A binder for Stage VI sporulation protein F, from Bacillales, must recognize a surface that offers few polar handles. The site is lined largely with valine, leucine, isoleucine and methionine, with charged residues scattered among them, so the chemical problem is one of fitting nonpolar shapes together. All structures and outcomes here are model predictions, and experiments might show otherwise.

The target sequence: MPGKDMSKDVLKAVKSKTGKSVSQKDIHKLASNVKPGTMQSEEQLRQLIKQVASLVNVPVSEQTMSEIVKAVKGSNLNPNNMEALMKMMMGGKK

The starting binder, with three helices: MSKKEKRKLIKLLMRLLFEIARSEMGGGLEESPEARRFLERLMERMEERTLERLEEDTEEGFRKAIVNAFLFFFFMLEIIRIIKKAMKQ

Co-folded model of the target and the binder:
Amino acid sequence: MPGKDMSKDVLKAVKSKTGKSVSQKDIHKLASNVKPGTMQSEEQLRQLIKQVASLVNVPVSEQTMSEIVKAVKGSNLNPNNMEALMKMMMGGKK
Amino acid sequence: MSKKEKRKLIKLLMRLLFEIARSEMGGGLEESPEARRFLERLMERMEERTLERLEEDTEEGFRKAIVNAFLFFFFMLEIIRIIKKAMKQ
Repeated sequence: MPGKDMSKDVLKAVKSKTGKSVSQKDIHKLASNVKPGTMQSEEQLRQLIKQVASLVNVPVSEQTMSEIVKAVKGSNLNPNNMEALMKMMMGGKK
Repeated sequence: MSKKEKRKLIKLLMRLLFEIARSEMGGGLEESPEARRFLERLMERMEERTLERLEEDTEEGFRKAIVNAFLFFFFMLEIIRIIKKAMKQ
């Protein structure tokens, strides 16, 4: 599949599902909020999660939000866990 | 919300999240088709694993799928960062 066609398909689906027009500019703006320090800031994590959830109308309760933030901050993303998970998902190839 | 609707919503959420992650692949990874193929396959596997949470069609499964979608997104961002760092050597 050409790379840019997938982006347009996703944005069309968002508009179809929610009625909200989401542009590539909105995607870039969201991406610019994801810096190396973003995952260490609970406030920035919550803001990003709220923004994405609102774009697709996914319900994120405070309980769910807290669970996401806890999982992100609780060393689940340390290099050793990430390598093991990648191997598990990919079957050890590449 | 039906099981079918929950699946469509989780797919949409994850694909939007992964578009944001793909935006971070620029600036180093565009020159390695192998790394991009690996990351795309990993995203596909992450989606499959998240959708498995919806097999029982429960509200807790749906909530867990939402958690997984965001966790895998942040996980993918960190993997991209690690690979980019390794390629700068």

Each design mutates the baseline, meaning the best binder so far. Mutated positions always belong to the binder, and the residues they touch belong to the target.

## Design 1: positions 24, 62, 70

The mutations are E to M at position 24, F to Y at 62 and F to G at 70. Binder E24 grazes A31 and V34, F62 rests on P59, and F70 lies against I49, V52 and I68. The predicted call: far worse. Methionine settles against A31 and V34, but tyrosine leaves P59 and glycine only brushes I68. Removing a ring from a nonpolar pocket is the likeliest cost.

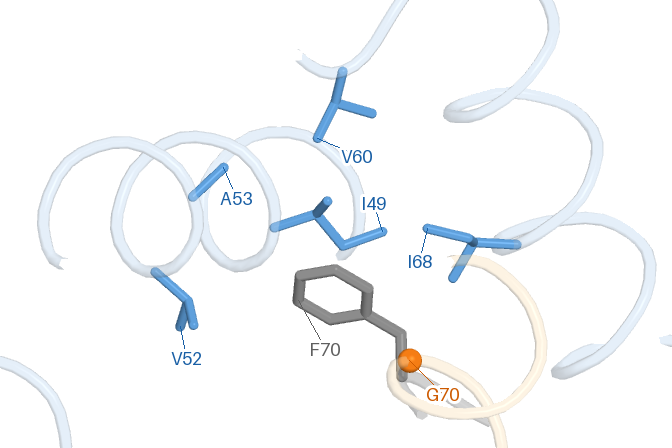
F to G at position 70 near target I49, V52 and I68, with the old side chain gray, the new residue orange and the target blue. Each close-up shows one of several predicted models, with close polar atoms joined by dashes; the text counts only contacts that most of the models share.

## Design 2: positions 24, 41, 82

E to M at position 24 returns, with R to E at 41 and I to Y at 82, where the old residues touch M90 and M82 respectively. This form is predicted to perform on a par with the baseline. Methionine again meets A31 and V34, while the other two lose steady contact. Either these contacts matter little or the changes cancel.

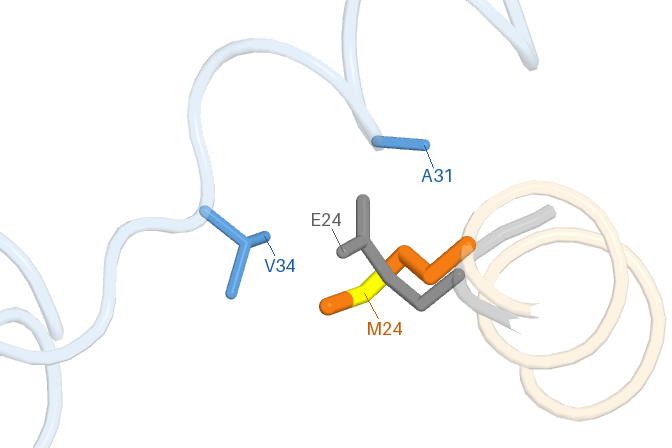
E to M at position 24, beside target A31 and V34.

## Design 3: positions 20, 45, 70

I to M at position 20 joins R to Y at 45 and F to W at 70. Binder I20 touches I27, L30 and A31, R45 hydrogen-bonds to the backbone of M89, and F70 occupies its pocket. The computed verdict is reduced binding. Methionine adds V52 and tryptophan adds L48, but tyrosine lacks the hydrogen bond and binder L17 loses V52. The new side chains may crowd their neighbours.

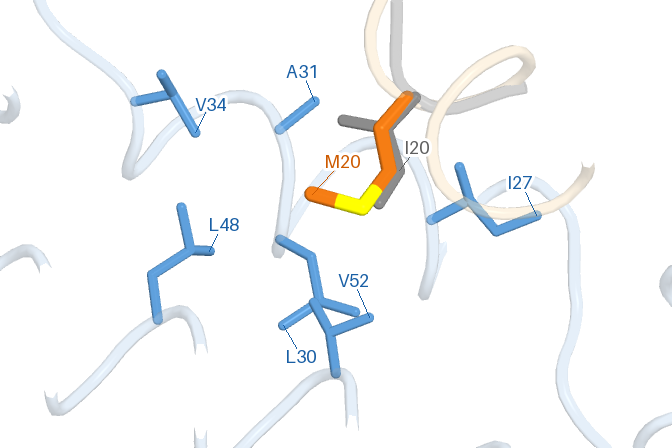
I to M at position 20, among target I27, L30, A31 and V52.

## Design 4: positions 35, 75, 78

The binder is altered by A to V at position 35, F to M at 75 and E to S at 78. Binder A35 has no steady partner, F75 touches L77, M82 and L85, and E78 touches M82. Its modelled grip stays about the same. Valine remains unengaged, serine makes only glancing contacts, and methionine lies against L77, M88 and M89. This patch seems to accept a flexible nonpolar substitute.

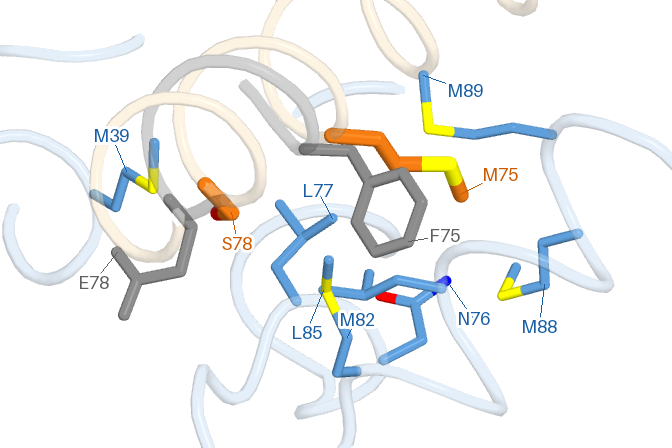
F to M at position 75 and E to S at 78, near target L77, M82, M88 and M89.

## Design 5: positions 13, 17, 45

Here L to Y at position 13 accompanies L to V at 17 and R to K at 45. The first leucine covers V56 and V58, the second V52, and the arginine bonds to M89. The predicted call: worse. Tyrosine adds V52, but valine, probably too short, loses it. Lysine shifts to M90 without the hydrogen bond, although designs 2 and 4 also lose that bond and hold level.

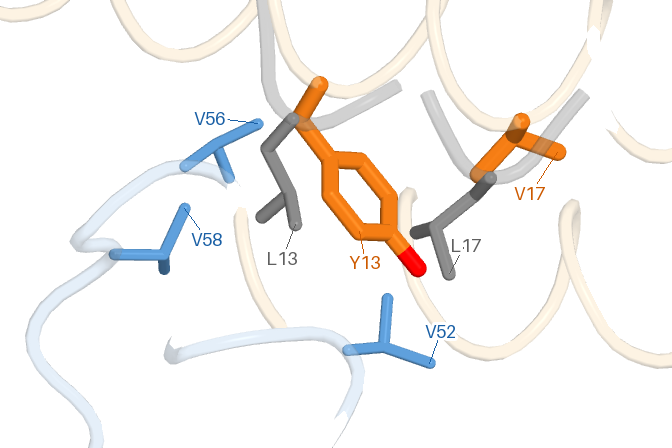
L to Y at position 13 and L to V at 17, by target V52, V56 and V58.

## Design 6: positions 13, 19, 24

L to Y at position 13 is now paired with E to D at 19 and E to N at 24, replacing glutamates that touch S7 and graze A31 and V34. This form is predicted to perform far worse than the baseline. Aspartate hydrogen-bonds to S7 and asparagine to the backbone of A31 and V34, but tyrosine keeps only V56. Bonds that water could equally supply probably cannot repay disturbed nonpolar packing.

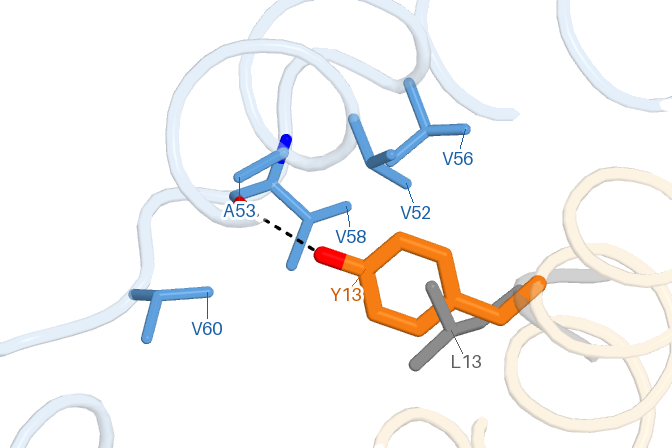
L to Y at position 13, near target V56 and V58.

## Design 7: positions 24, 41, 63

The mutations are E to I at position 24, R to Y at 41 and R to N at 63. Binder E24 grazes A31 and V34, R41 touches M90, and R63 hydrogen-bonds to T64 and forms a salt bridge with E67. The computed verdict is essentially unchanged binding. Isoleucine engages A31 and V34, tyrosine keeps M90, and asparagine merely skims T64. The salt bridge appears dispensable, unless gains elsewhere mask its loss.

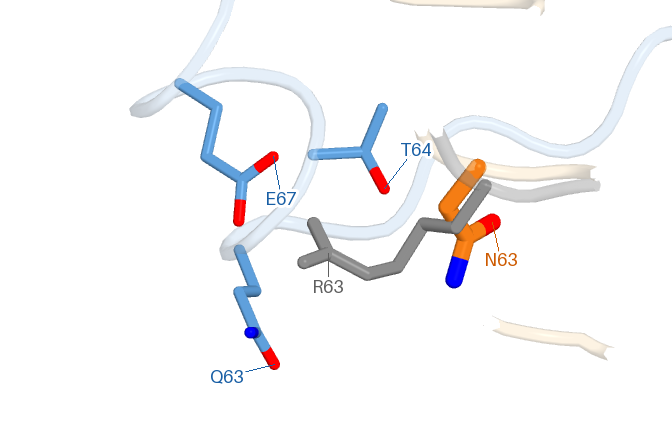
R to N at position 63, beside target Q63, T64 and E67.

## Design 8: positions 42, 70, 79

The binder takes L to F at position 42, F to L at 70 and I to M at 79. Binder L42 touches M86, M89 and M90, F70 spans I49, V52 and I68, and I79 meets M82 and M86. Its modelled grip loosens. Phenylalanine finds no steady partner, leucine keeps only I68, and methionine only M82. Packing thins at all three sites, so the cost may be shared.

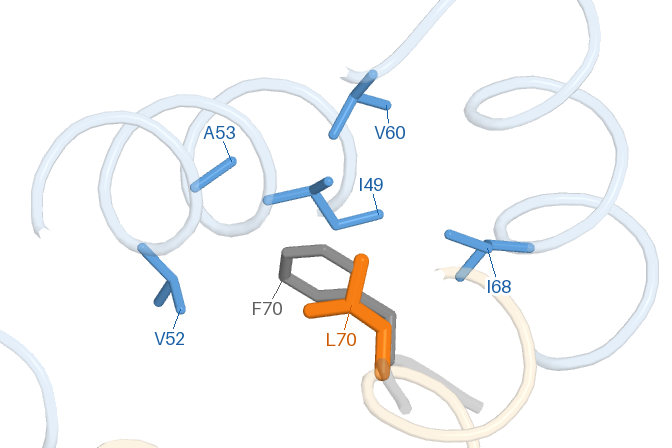
F to L at position 70, near target I49, V52 and I68.

## Design 9: positions 12, 41, 75

L to F at position 12 comes with R to I at 41 and F to M at 75. Binder L12 nestles among A13, V14, K17 and V56, R41 touches M90, and F75 meets L77, M82 and L85. The predicted call: worse. The replacements at 41 and 75 keep their partners, while the ring at 12 loses V14 and V56. A flat ring may fit this recess less well than branched leucine.

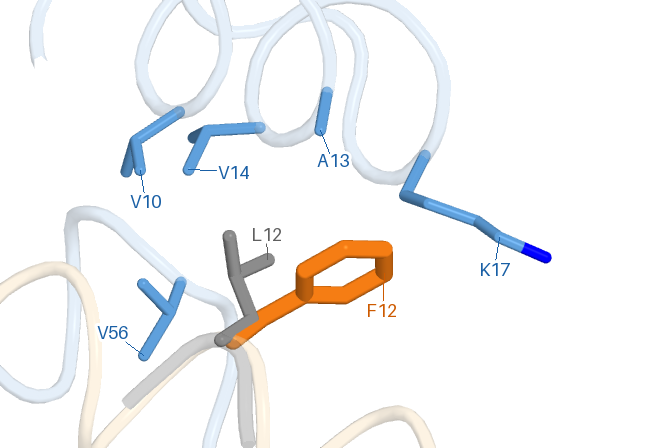
L to F at position 12, among target A13, V14, K17 and V56.

## Design 10: positions 70, 74, 75

Three rings change: F to W at position 70, F to L at 74 and F to Y at 75. Flanked by the other two in their pockets, binder F74 reaches M39, L45, L48, I49 and V72. This form is predicted to perform far worse than the baseline. Tryptophan and tyrosine keep the old partners, but leucine retains only M39 and V72. An underfilled pocket is a plausible cause, though tryptophan at 70 also appears in the weaker design 3.

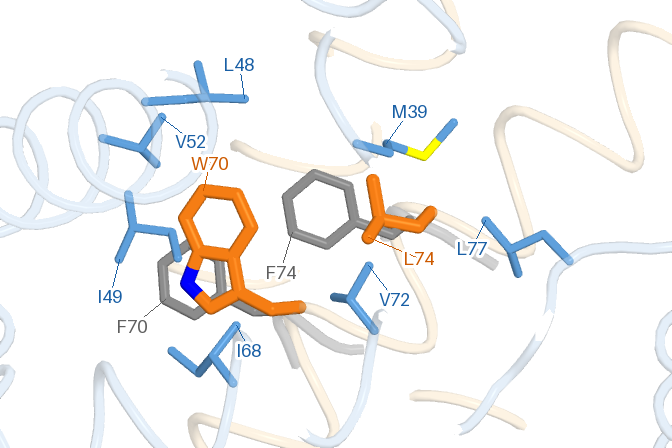
F to L at position 74 and F to W at 70, near target M39, L48, I49 and V72.

## Design 11: positions 12, 19, 72

The mutations are L to Q at position 12, E to Q at 19 and F to L at 72. Binder L12 sits in its recess by V14 and V56, E19 touches S7, and F72 covers L85 and M89. The computed verdict is greatly reduced binding. Position 19 keeps S7, but the other two now scarcely reach the target. A polar amide at 12 and a smaller side chain at 72 probably both sacrifice nonpolar burial.

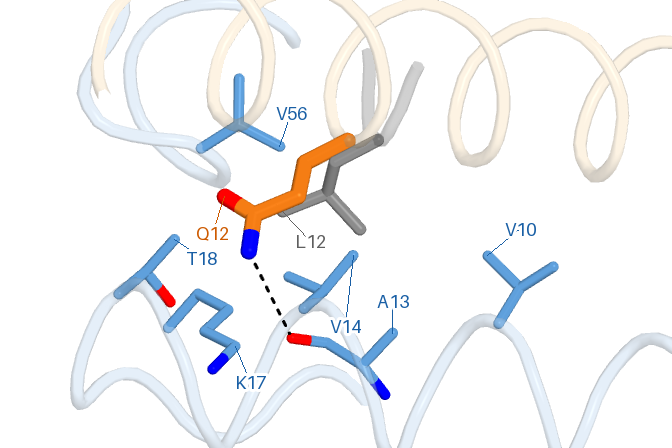
L to Q at position 12, near target A13, V14 and V56.

## Design 12: positions 16, 45, 78

The binder is altered by L to S at position 16, R to L at 45 and E to M at 78. The old residues contact V10 and L55, M89, and M82 respectively. Its modelled grip loosens sharply. Methionine spreads over L77, N78, P79 and M82, and leucine moves to M90, but serine only skims V10, V14 and V56. A small hydroxyl side chain likely leaves this greasy hollow unfilled.

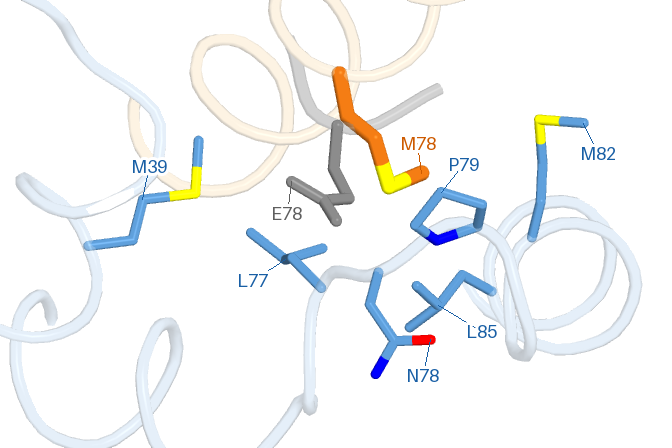
E to M at position 78, beside target L77, N78, P79 and M82.

## Design 13: positions 20, 24, 63

I to M at position 20 joins E to K at 24 and R to Y at 63. Binder I20 touches I27, L30 and A31, E24 grazes A31 and V34, and R63 pairs with E67. The predicted call: far worse. The binder docks differently, with methionine on Q24, I27 and H28, lysine just reaching H28, and tyrosine on V58 and P59. These contacts do not reveal which mutation drives the shift.

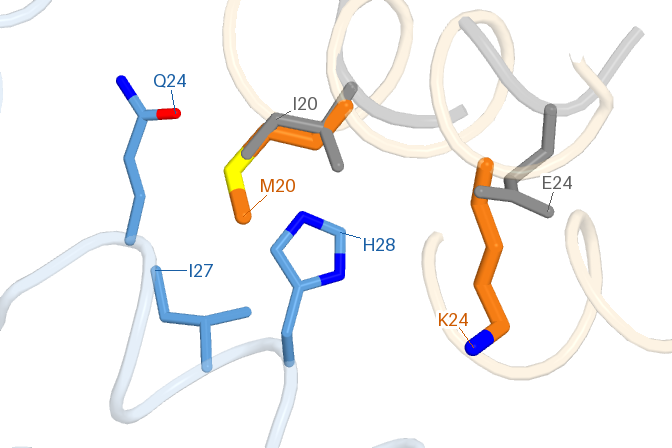
I to M at position 20 and E to K at 24, near target Q24, I27 and H28, with the old binder laid onto the new pose.

## Design 14: positions 63, 75, 78

The mutations are R to I at position 63, F to M at 75 and E to H at 78, replacing partners of E67, of L77, M82 and L85, and of M82 respectively. This form is predicted to perform far worse than the baseline. No reliable docking arrangement emerges, so contacts offer no explanation. Since design 4 tolerates methionine at 75, suspicion falls on the other mutations or the combination.

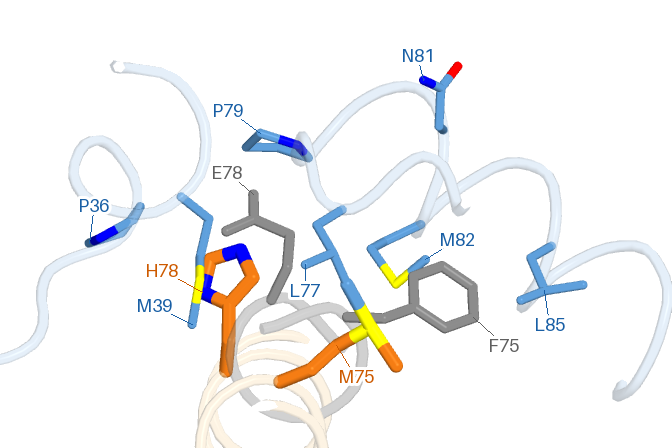
F to M at position 75 and E to H at 78, near target L77, M82 and L85.

## Design 15: positions 16, 19, 46

L to F at position 16 comes with E to L at 19 and M to V at 46. Binder L16 touches V10 and L55, E19 touches S7, and M46 touches M89. The computed verdict is improved binding, and all three mutations enter the baseline. Phenylalanine keeps both partners and adds L11, V14, V22, I27, L30, V52 and V56. Leucine covers M6, S7, V10 and L11, and valine moves to M86. Filling the hollow and replacing a charge beside it probably bury more nonpolar surface, though no mutation is tested alone.

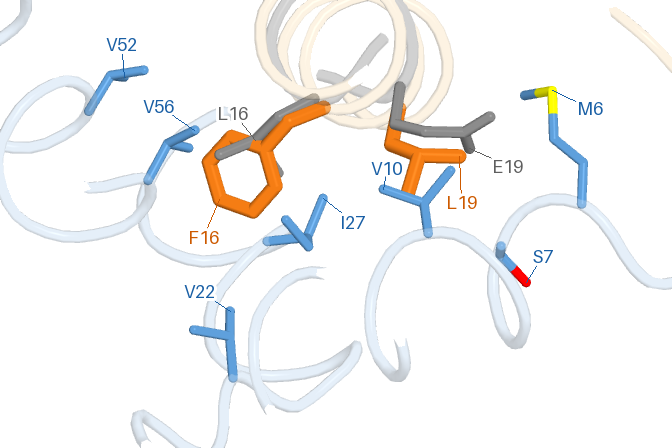
L to F at position 16 and E to L at 19, among target M6, V10, V22, I27 and V52.

## Design 16: positions 15, 20, 74

The new baseline takes R to P at position 15, I to F at 20 and F to R at 74. Binder R15 brushes V10, I20 touches I27, L30 and A31, and F74 fills the pocket around L45 and V72. Its modelled grip loosens drastically, and the binder cannot be placed with confidence. Proline tends to break helices and arginine is costly to bury, so either could be responsible, as could added bulk at 20.

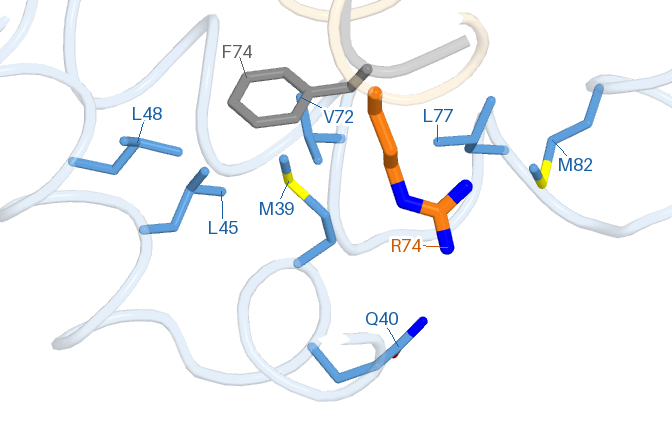
F to R at position 74, near target M39, L45, L48 and V72.

## Design 17: positions 24, 81, 82

The mutations are E to L at position 24, R to F at 81 and I to Y at 82. Binder E24 grazes A31 and V34, R81 has no steady partner, and I82 touches M82. The predicted call: better, and all three are carried forward. Phenylalanine lies across V34, K35, P36 and M39, while leucine still only grazes and tyrosine disengages. The ring, covering a largely nonpolar loop and helix start, is the likeliest source of the gain.

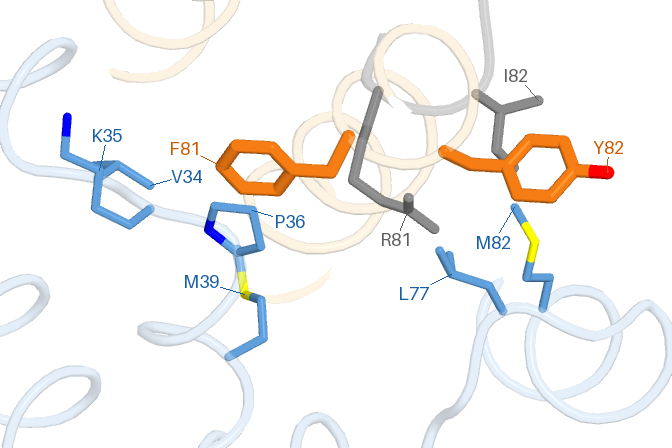
R to F at position 81 and I to Y at 82, near target V34, P36, M39 and M82.

## Design 18: positions 70, 79, 82

F to I at position 70 accompanies I to V at 79 and Y to M at 82. Binder F70 spans I49, V52 and I68, I79 touches M82, and Y82 is unengaged. This form is predicted to perform on a par with the baseline, which stays. Isoleucine keeps I49 and I68, and both other residues touch M82. Position 70 apparently need not be aromatic here, although contacts gained elsewhere may compensate.

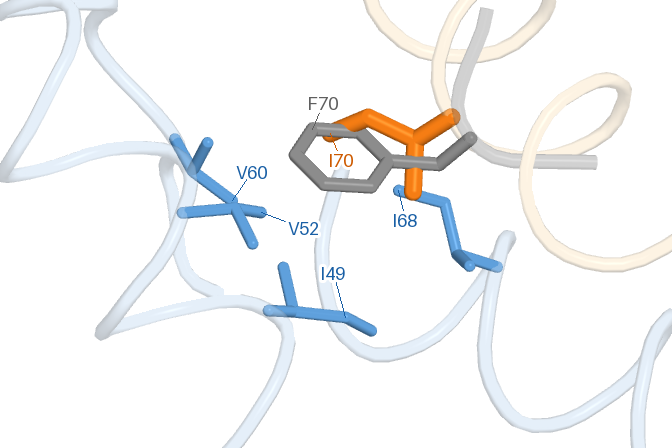
F to I at position 70, among target I49, V52 and I68.

## Design 19: positions 15, 17, 19

The mutations are R to A at position 15, L to F at 17 and L to M at 19. Binder R15 skims M6 and V10, L17 touches V52, and L19 covers M6, S7 and V10. The computed verdict is reduced binding. Alanine meets V10, phenylalanine keeps V52, and methionine trades M6 for L11 and I27. Binder F16 loses V10 and L30, suggesting that its new neighbours unsettle its fit.

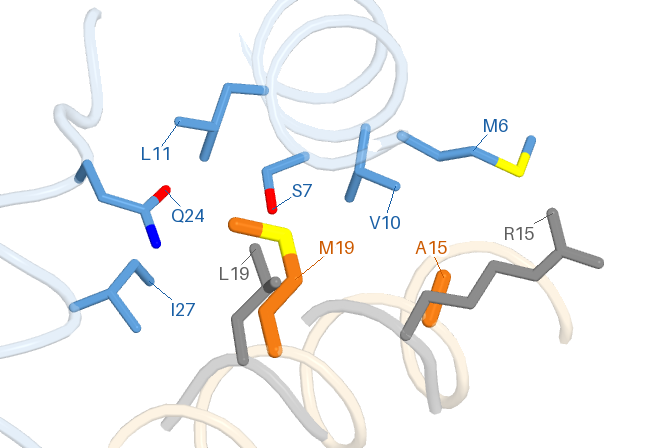
L to M at position 19 and R to A at 15, near target M6, V10, L11 and I27.

## What the target wants

The best predicted binder is design 17, which also carries the mutations of design 15: MSKKEKRKLIKLLMRFLFLIARSLMGGGLEESPEARRFLERLMERVEERTLERLEEDTEEGFRKAIVNAFLFFFFMLEIIFYIKKAMKQ

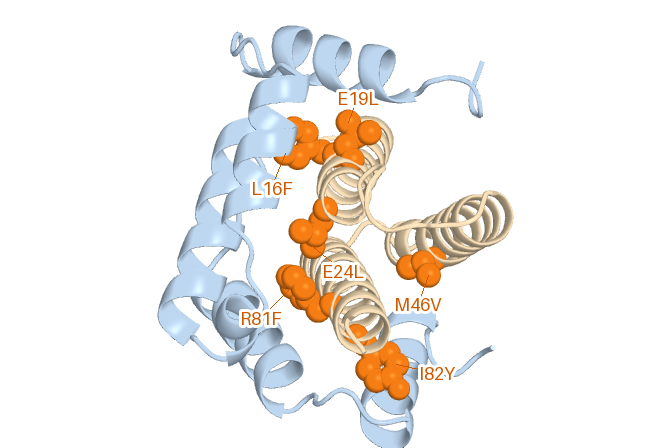
The final complex, with the target pale blue, the binder pale orange and side chains that differ from the start as orange spheres.

The predictions favor nonpolar side chains sized to their sites, chiefly on the binder's first and third helices. On the first, they favor phenylalanine at 16, in the hollow formed by target V10, V14, I27 and V52, surrounded by leucines at 12, 13, 17 and 19 and isoleucine at 20. On the third, they favor phenylalanine at 74 against target L45, L48 and V72, at 72 against M89, and at 81 over P36 and M39. Position 70 suits phenylalanine or perhaps isoleucine, and 75 phenylalanine or sometimes methionine. Positions 41 and 82 appear permissive, and the polar links from 45 and 63 look secondary.

The predictions disfavor designs that put small or polar residues into the pockets at 12, 16, 70 and 74, or proline into a helix. Extra bulk is no general remedy, since designs with larger residues at 12, 13, 20 or 70 all fare worse. Because the mutations come in groups, each of these preferences remains an inference.